Binder design against a Bacillota MoaD/ThiS family protein

The target is a MoaD/ThiS family protein from a Bacillota bacterium, or possibly one domain of it.

Target sequence: MARIVLHLTLRKHAEEKEIELSLQEPMPLLGFLASRQIPADQVGLVVRNGRWEDKNTCLIHNDDRIELFPFLQGG

Starting minibinder sequence: SPMLERAAIRLVKSPEAIRRLAELDPDAGEYGLDMLSVSRSAERSGDPKIAAYLLRMTRSFIAQFPEIVPEVIREVLGNQ

In silico complex, binder last:
């Protein structure tokens, strides 16, 4: 399963800090954010499996750990 | 202050410091745990973009908890 972790102020958009997804094929991160009503413009850092990823091109694979951090200072 | 920023990054690696932050303000404790997570990713990857975010995060931490962060630094890491 993929695990999507929301950090800092991003937690206010979900009841749980960590969201689990079972994926049969890769899903665009932007599509996931839209489906959960998480404003993509509030996401400032994407770390996929410990590495930086561009949020606009990131694909979520099954078994991924993706950590999302907000823009700081109103970003 | 670069010295304060470096101390804050060291601070959140201490379980005692995280406990103390949370006792003073649960939000400070939670922020510290988030900083630790970013710090681990930066060390593991060596990625300068993650390190740059950690620095911004650290500055925000100090700004949001301007009395708590220096206090816990003094208590746990000692006074210089």
């Amino acid at each position: 399963m993929a695990r999507i972790v929301l950090h800092l102020t991003l937690r206010k958009h979900a009841e749980e800090k960590e969201i689990e997804l079972s994926l049969q094929e890769p899903m665009p991160l932007l599509g996931f954010l839209a489906s959960r009503q998480i404003p993509a413009d509030q996401v400032g850092l994407v770390v996929r499996n410990g590495r930086w990823e561009d949020k606009n091109t990131c694909l979520i694979h099954n078994d991924d750990r993706i950590e999302l951090f907000p823009f700081l200072q109103g970003g | 202050s670069p010295m304060l920023e470096r101390a804050a990054i060291r601070l959140v690696k201490s379980p005692e410091a995280i406990r103390r932050l949370a006792e003073l303000d649960p939000d400070a404790g939670e922020y510290g745990l988030d900083m630790l997570s970013v710090s681990r990713s930066a060390e593991r990857s060596g990625d300068p973009k993650i390190a740059a975010y950690l620095l911004r995060m650290t500055r925000s931490f100090i700004a949001q908890f301007p009395e708590i962060v220096p206090e816990v630094i003094r208590e746990v890491l000692g006074n210089q």

All structures and binding changes described here come from computer predictions, and none is a laboratory measurement.

The first trial changes Y to F at position 31, in the binder's third helix, and predicted binding is essentially unchanged. Both rings rest against the target's L8, so the tyrosine hydroxyl appears to add little to this nonpolar contact. The starting design remains the baseline.

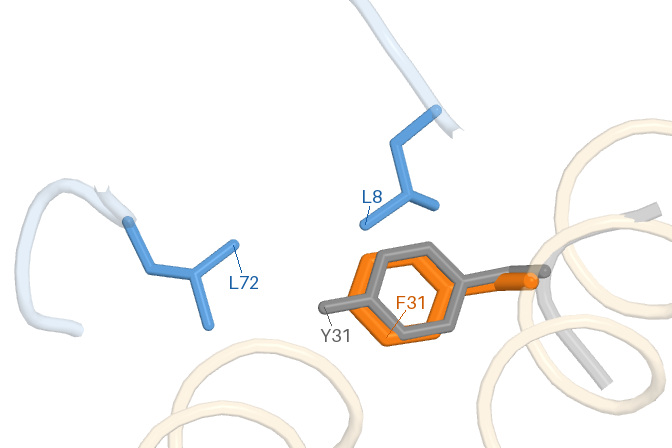
Y to F at binder position 31 is shown near target L8 and L72, with the old side chain gray, the new one orange and the target's residues blue. The close-ups each come from a single predicted structure, whose polar contacts are dashed; the text counts only contacts that most of the models share.

Trial 2 changes E to F at position 30, and predicted affinity decreases. The glutamate lies against the target's R11, whereas the phenylalanine only grazes it. A flexible polar side chain may suit this charged neighbor better than a rigid ring does. E30 stays.

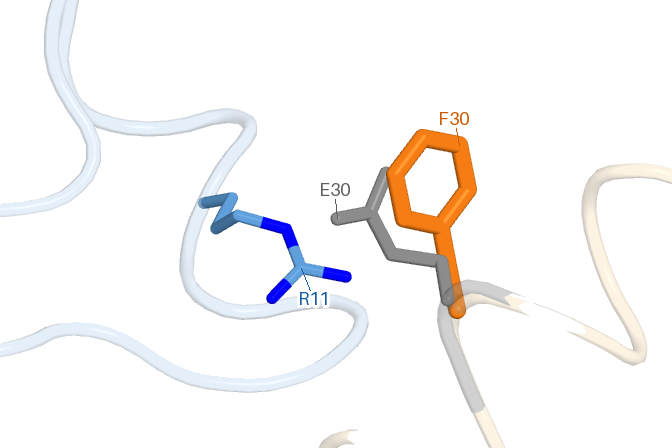
E to F at binder position 30 is shown with target R11.

Trial 3 combines Y to A at position 31, Y to N at position 53 and M to K at position 57. Predicted binding is far weaker, and the binder can no longer be placed reliably. In the baseline, Y31 meets the target's L8, while the fourth helix sets Y53 against L45, F69 and L72 and M57 against L8 and L72. Small or polar replacements probably leave this hydrophobic surface poorly covered, though their separate effects are unknown. All are dropped.

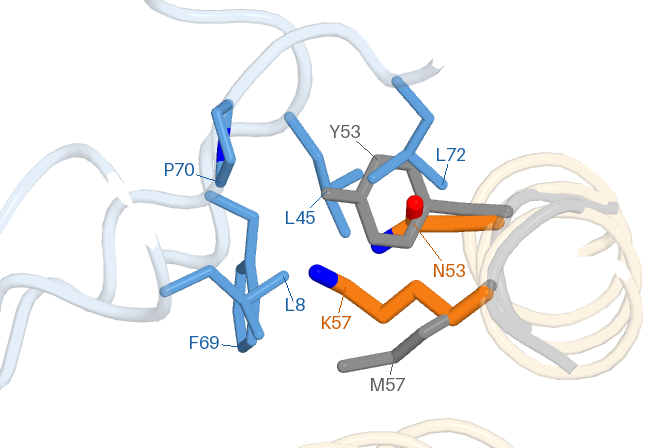
Y to N at position 53 and M to K at position 57 are shown near target L8, L45, F69, P70 and L72, with the variant laid onto the baseline's pose.

Trial 4, Y to T at position 31, is predicted to impair binding and is set aside. Threonine still reaches the target's L8. Since phenylalanine is tolerated here, the likely explanation is that a broad ring covers the leucine better than a short, partly polar side chain.

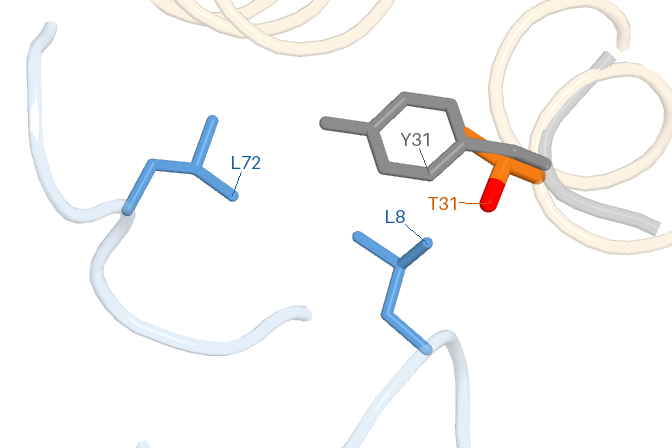
Y to T at binder position 31 is shown with target L8 and L72.

Trial 5 changes only Y to H at position 53. Predicted affinity decreases sharply, leaving no dependable model of the complex. Y53 sits among the target's L45, F69 and L72 and hydrogen bonds to the backbone of P70. Histidine is shorter and more polar, so it may neither fill this space nor reach that backbone. The tyrosine is retained.

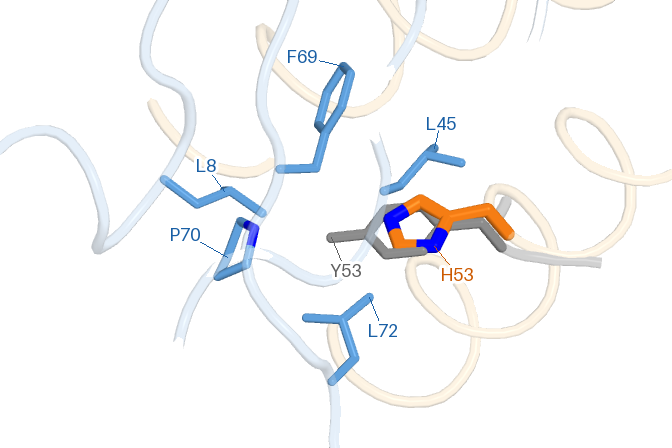
Y to H at binder position 53 is shown with target L8, L45, F69, P70 and L72.

Trial 6 makes D to N at position 34, K to V at position 49 and Y to L at position 53, which together are expected to reduce affinity greatly. The binding arrangement becomes uncertain. In the baseline, D34 hydrogen bonds to the target's H7 and the backbone of L8 and forms a salt bridge with R11, while K49 leans on W52. The set removes both the charge at 34 and the ring and hydroxyl at 53, so no single cause can be assigned. It is discarded.

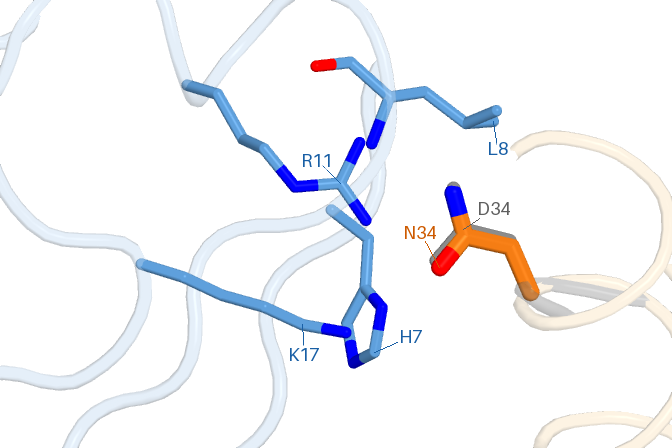
D to N at binder position 34 is shown near target H7, L8, R11 and K17, with the variant superimposed on the baseline's pose.

In trial 7, the mutations are E to Q at position 30, S to N at position 45 and D to T at position 47, and predicted binding is weaker. Q30 keeps contact with the target's R11. N45 settles against R51, where serine only brushed G50, and T47, in the loop between the third and fourth helices, is as marginal to W52 as aspartate was. These contacts do not explain the decline, and the baseline stands.

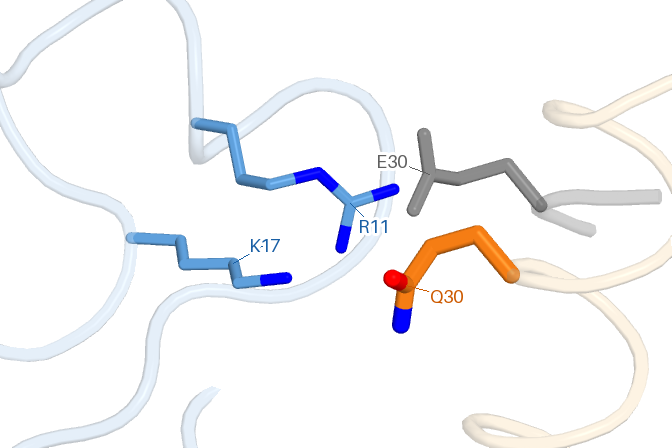
E to Q at binder position 30 is shown with target R11 and K17.

Trial 8 brings together D to N at position 34, K to S at position 49 and R to K at position 56. This is predicted to diminish binding severely, with no trustworthy placement of the binder. R56 has only a glancing contact with the target's L72, so losing the charge of D34 beside R11 or the reach of K49 toward W52 seems a likelier cause. None is kept.

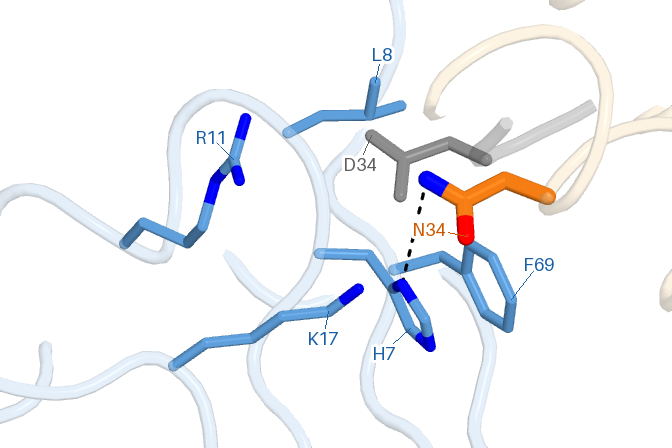
D to N at binder position 34 is shown with target H7, L8, R11, K17 and F69.

Trial 9 changes E to S at position 30, K to L at position 49 and M to H at position 57. Predicted affinity falls steeply, and the pose is unresolved. The original residues meet the target at R11, at W52, and at L8 and L72, respectively. A polar histidine may fit poorly between those leucines, but the other mutations could contribute. The baseline is unchanged.

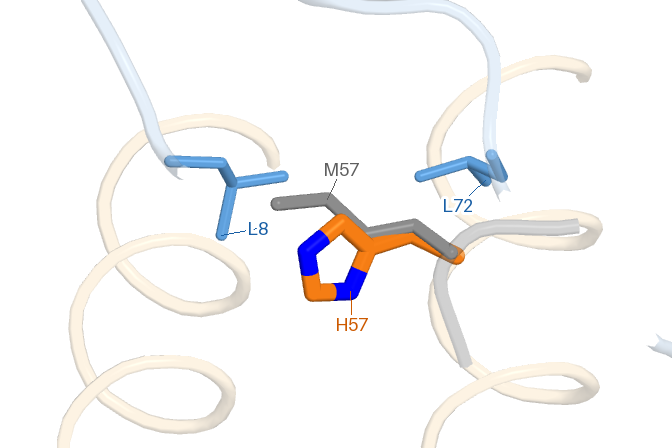
M to H at binder position 57 is shown with target L8 and L72.

Trial 10, K to H at position 49, is predicted to improve binding. Like lysine, histidine rests against the target's W52, and the binder's D47 now makes firm contact with that tryptophan too. A compact ring may suit the flat indole better than a long, charged chain, helping the neighboring loop settle. H49 enters the baseline.

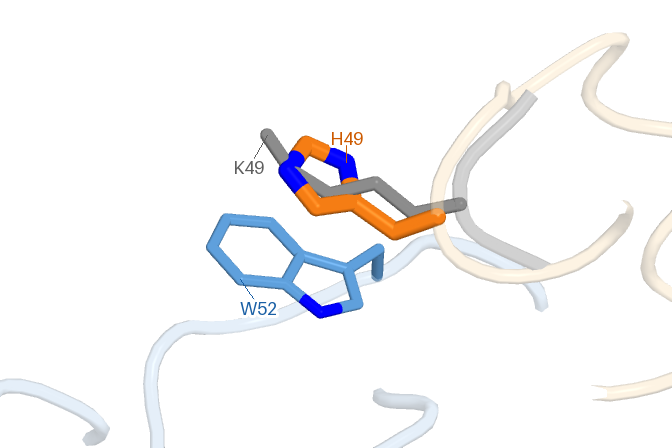
K to H at binder position 49 is shown with target W52.

Trial 11 changes L to E at position 33 and leaves predicted affinity about the same. Neither residue touches the target consistently, which probably explains why this third-helix position tolerates a charge. The baseline keeps L33.

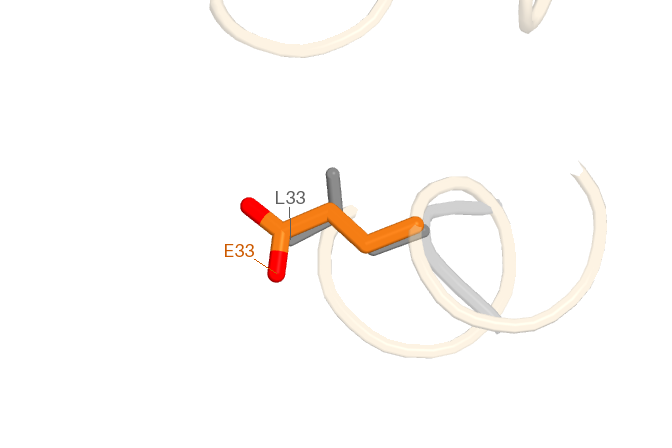
L to E at binder position 33 is shown, with no target residue close enough to draw.

With R to V at position 56, M to I at position 57 and Q to P at position 64, trial 12 is predicted to impair binding heavily. No reliable complex emerges. Of the original residues, only M57 engages the target firmly, at L8 and L72. Valine and isoleucine branch close to the backbone and proline disrupts helices, so the fourth helix itself may suffer. The set is rejected.

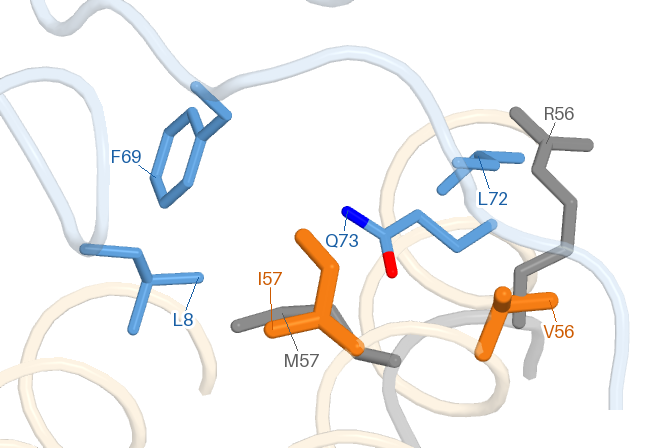
M to I at position 57 and R to V at position 56 are shown with target L8, F69, L72 and Q73.

Trial 13 changes S to L at position 39, and predicted affinity increases. Neither side chain has a persistent target contact, so the interface offers no explanation. Leucine favors helices and may steady the third helix or the binder's core. L39 is carried forward.

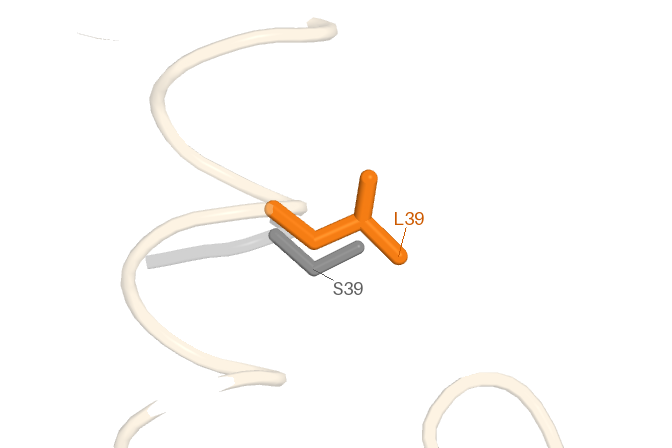
S to L at binder position 39 is shown, with no target residue within drawing range.

Trial 14 combines E to K at position 30, S to A at position 41 and H to L at position 49. Predicted binding is much weaker, and the binder's position is in doubt. In the current baseline, E30 forms a salt bridge with the target's R11, S41 skims V47 and G50, and H49 meets W52. Lysine could repel R11, and leucine gives up the ring beside W52, but the effects cannot be separated. None is adopted.

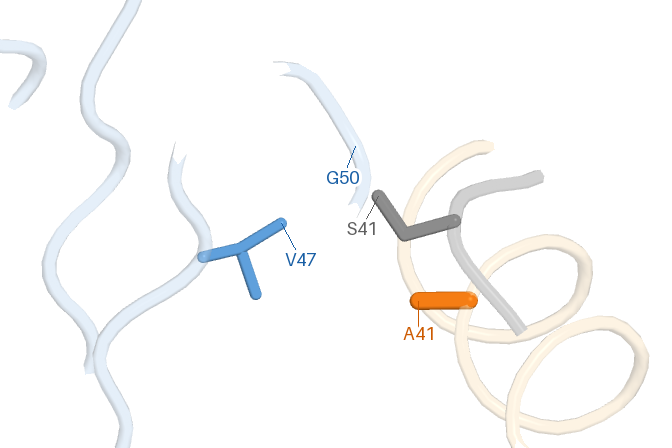
S to A at binder position 41 is shown near target V47 and G50, with the variant laid onto the baseline's pose.

Trial 15 makes E to Q at position 30, Y to F at position 31 and R to Q at position 44, and is expected to enhance affinity. Q30 gives up the salt bridge but stays against the target's R11, F31 still covers L8, and Q44 remains at the fringe of G50. The binder's S41 now sits firmly against G50. F31 was neutral alone and Q30 appeared in an unfavorable set, so the source of the gain is unclear. All three join the baseline.

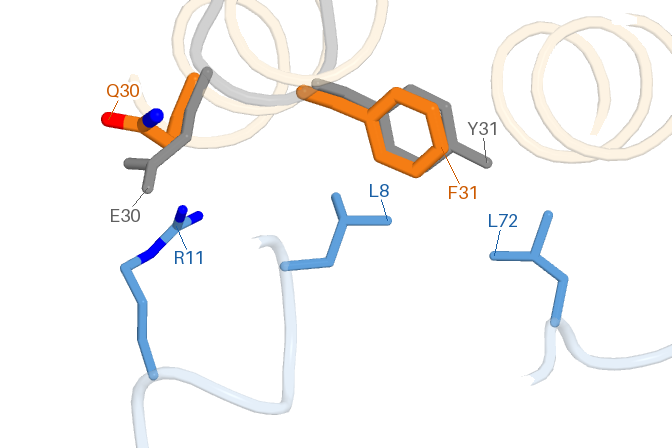
Y to F at position 31 and E to Q at position 30 are shown with target L8, R11 and L72.

Trial 16 changes D to N at position 34 on its own, and predicted affinity decreases greatly. Asparagine still touches the target's L8 but loses the salt bridge to R11 and the hydrogen bonds to H7 and the L8 backbone. The binder's Q30 also slips from R11, and D47 from W52. The two side chains are similar in size, so the carboxylate appears essential, and its loss may also help explain trials 6 and 8. D34 stays.

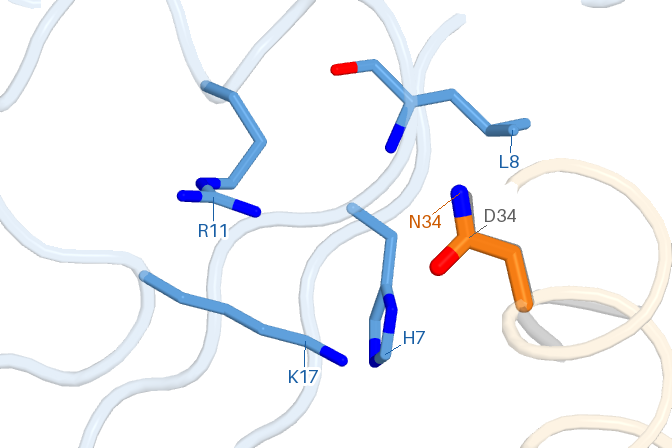
D to N at binder position 34 is shown with target H7, L8, R11 and K17.

Trial 17, I to Y at position 50, is predicted to diminish binding substantially. Tyrosine keeps the contacts with the target's V47, R51 and W52 and adds hydrogen bonds to the backbone of G50 and W52. Elsewhere, binder S37, V38 and M57 gain contacts with E67, L45 and F69, respectively, while S41 leaves G50 and D47 leaves W52. The larger ring may shift the binder into a poorer fit despite the added contacts. I50 is retained.

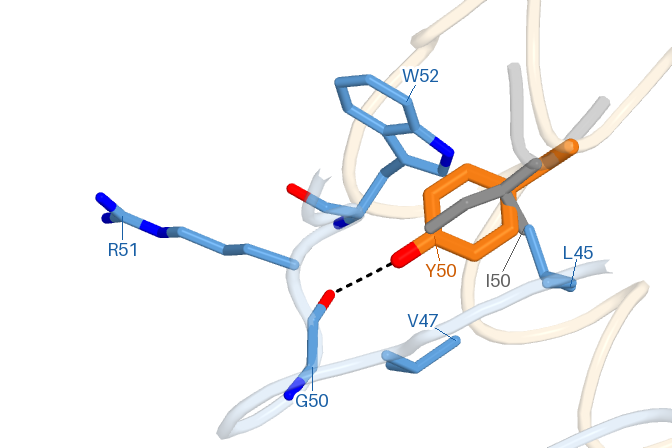
I to Y at binder position 50 is shown with target L45, V47, G50, R51 and W52.

Trial 18 changes M to Y at position 57, and predicted binding is far weaker. Tyrosine still meets the target's L8 and L72, and the binder's S37 gains contact with F69, but S41 parts from G50. The contacts hardly account for so large a loss, though a rigid ring may fit between the leucines less well than flexible methionine. M57 stays.

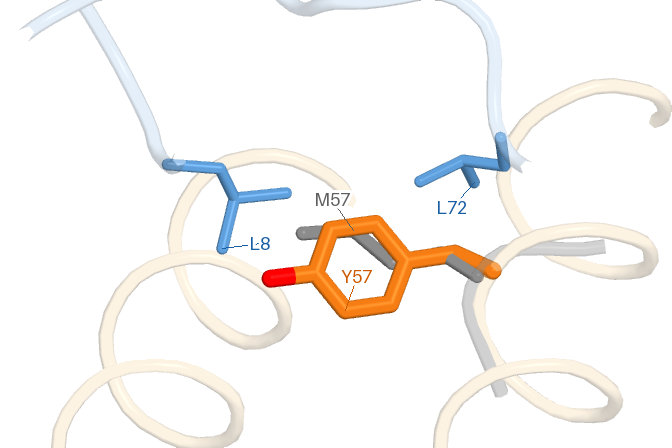
M to Y at binder position 57 is shown with target L8 and L72.

Trial 19 combines L to E at position 33, V to A at position 38 and Q to Y at position 44, and is predicted to boost binding. E33 remains out of steady contact, and A38 keeps valine's contact with the target's F69. Y44 lies against G50 and R51, where glutamine only skirted G50, and the binder's M57 now reaches F69. The ring covering that loop and the smaller residue beside F69 could both help, but neither is tested alone. All three are kept.

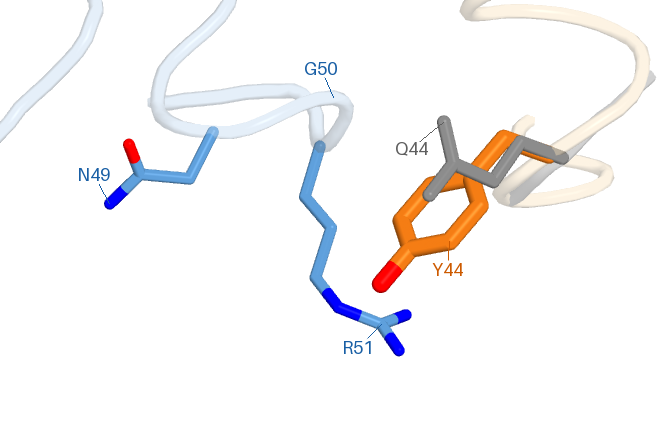
Q to Y at binder position 44 is shown with target N49, G50 and R51.

That design is the best overall, with a confidently modelled interface and much stronger predicted binding than the start. It carries Q30, F31, E33, A38, L39, Y44 and H49.

Final minibinder sequence: SPMLERAAIRLVKSPEAIRRLAELDPDAGQFGEDMLSALRSAEYSGDPHIAAYLLRMTRSFIAQFPEIVPEVIREVLGNQ

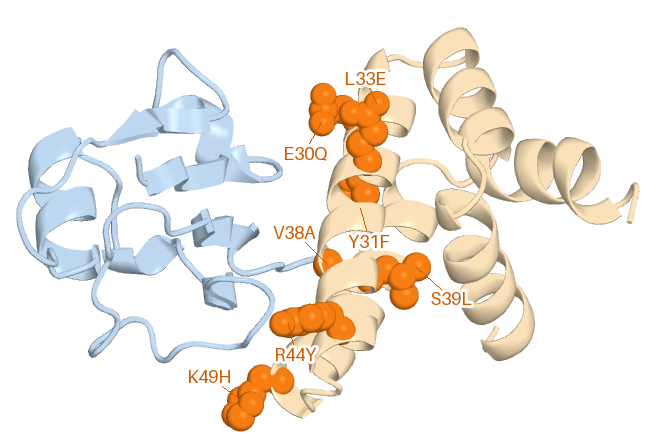
The final complex is shown with the target pale blue, the binder pale orange and the side chains that differ from the start as orange spheres.

The predictions favor aspartate at binder position 34, facing the target's H7, L8 backbone and R11, and tyrosine at 53, among L45, F69 and L72 and hydrogen bonded to the P70 backbone. Around these anchors they favor an aromatic ring at 31 over L8, methionine at 57 against L8, F69 and L72, isoleucine at 50 against V47, R51 and W52, and histidine at 49 beside W52. Leucine at 39 appears to help indirectly. Glutamine at 30, alanine at 38 and tyrosine at 44 are supported only in combination. The predictions argue against neutralizing D34, substituting histidine for Y53, shrinking position 31 to threonine, or placing bulky rings at 30, 50 or 57, even where a ring adds contacts.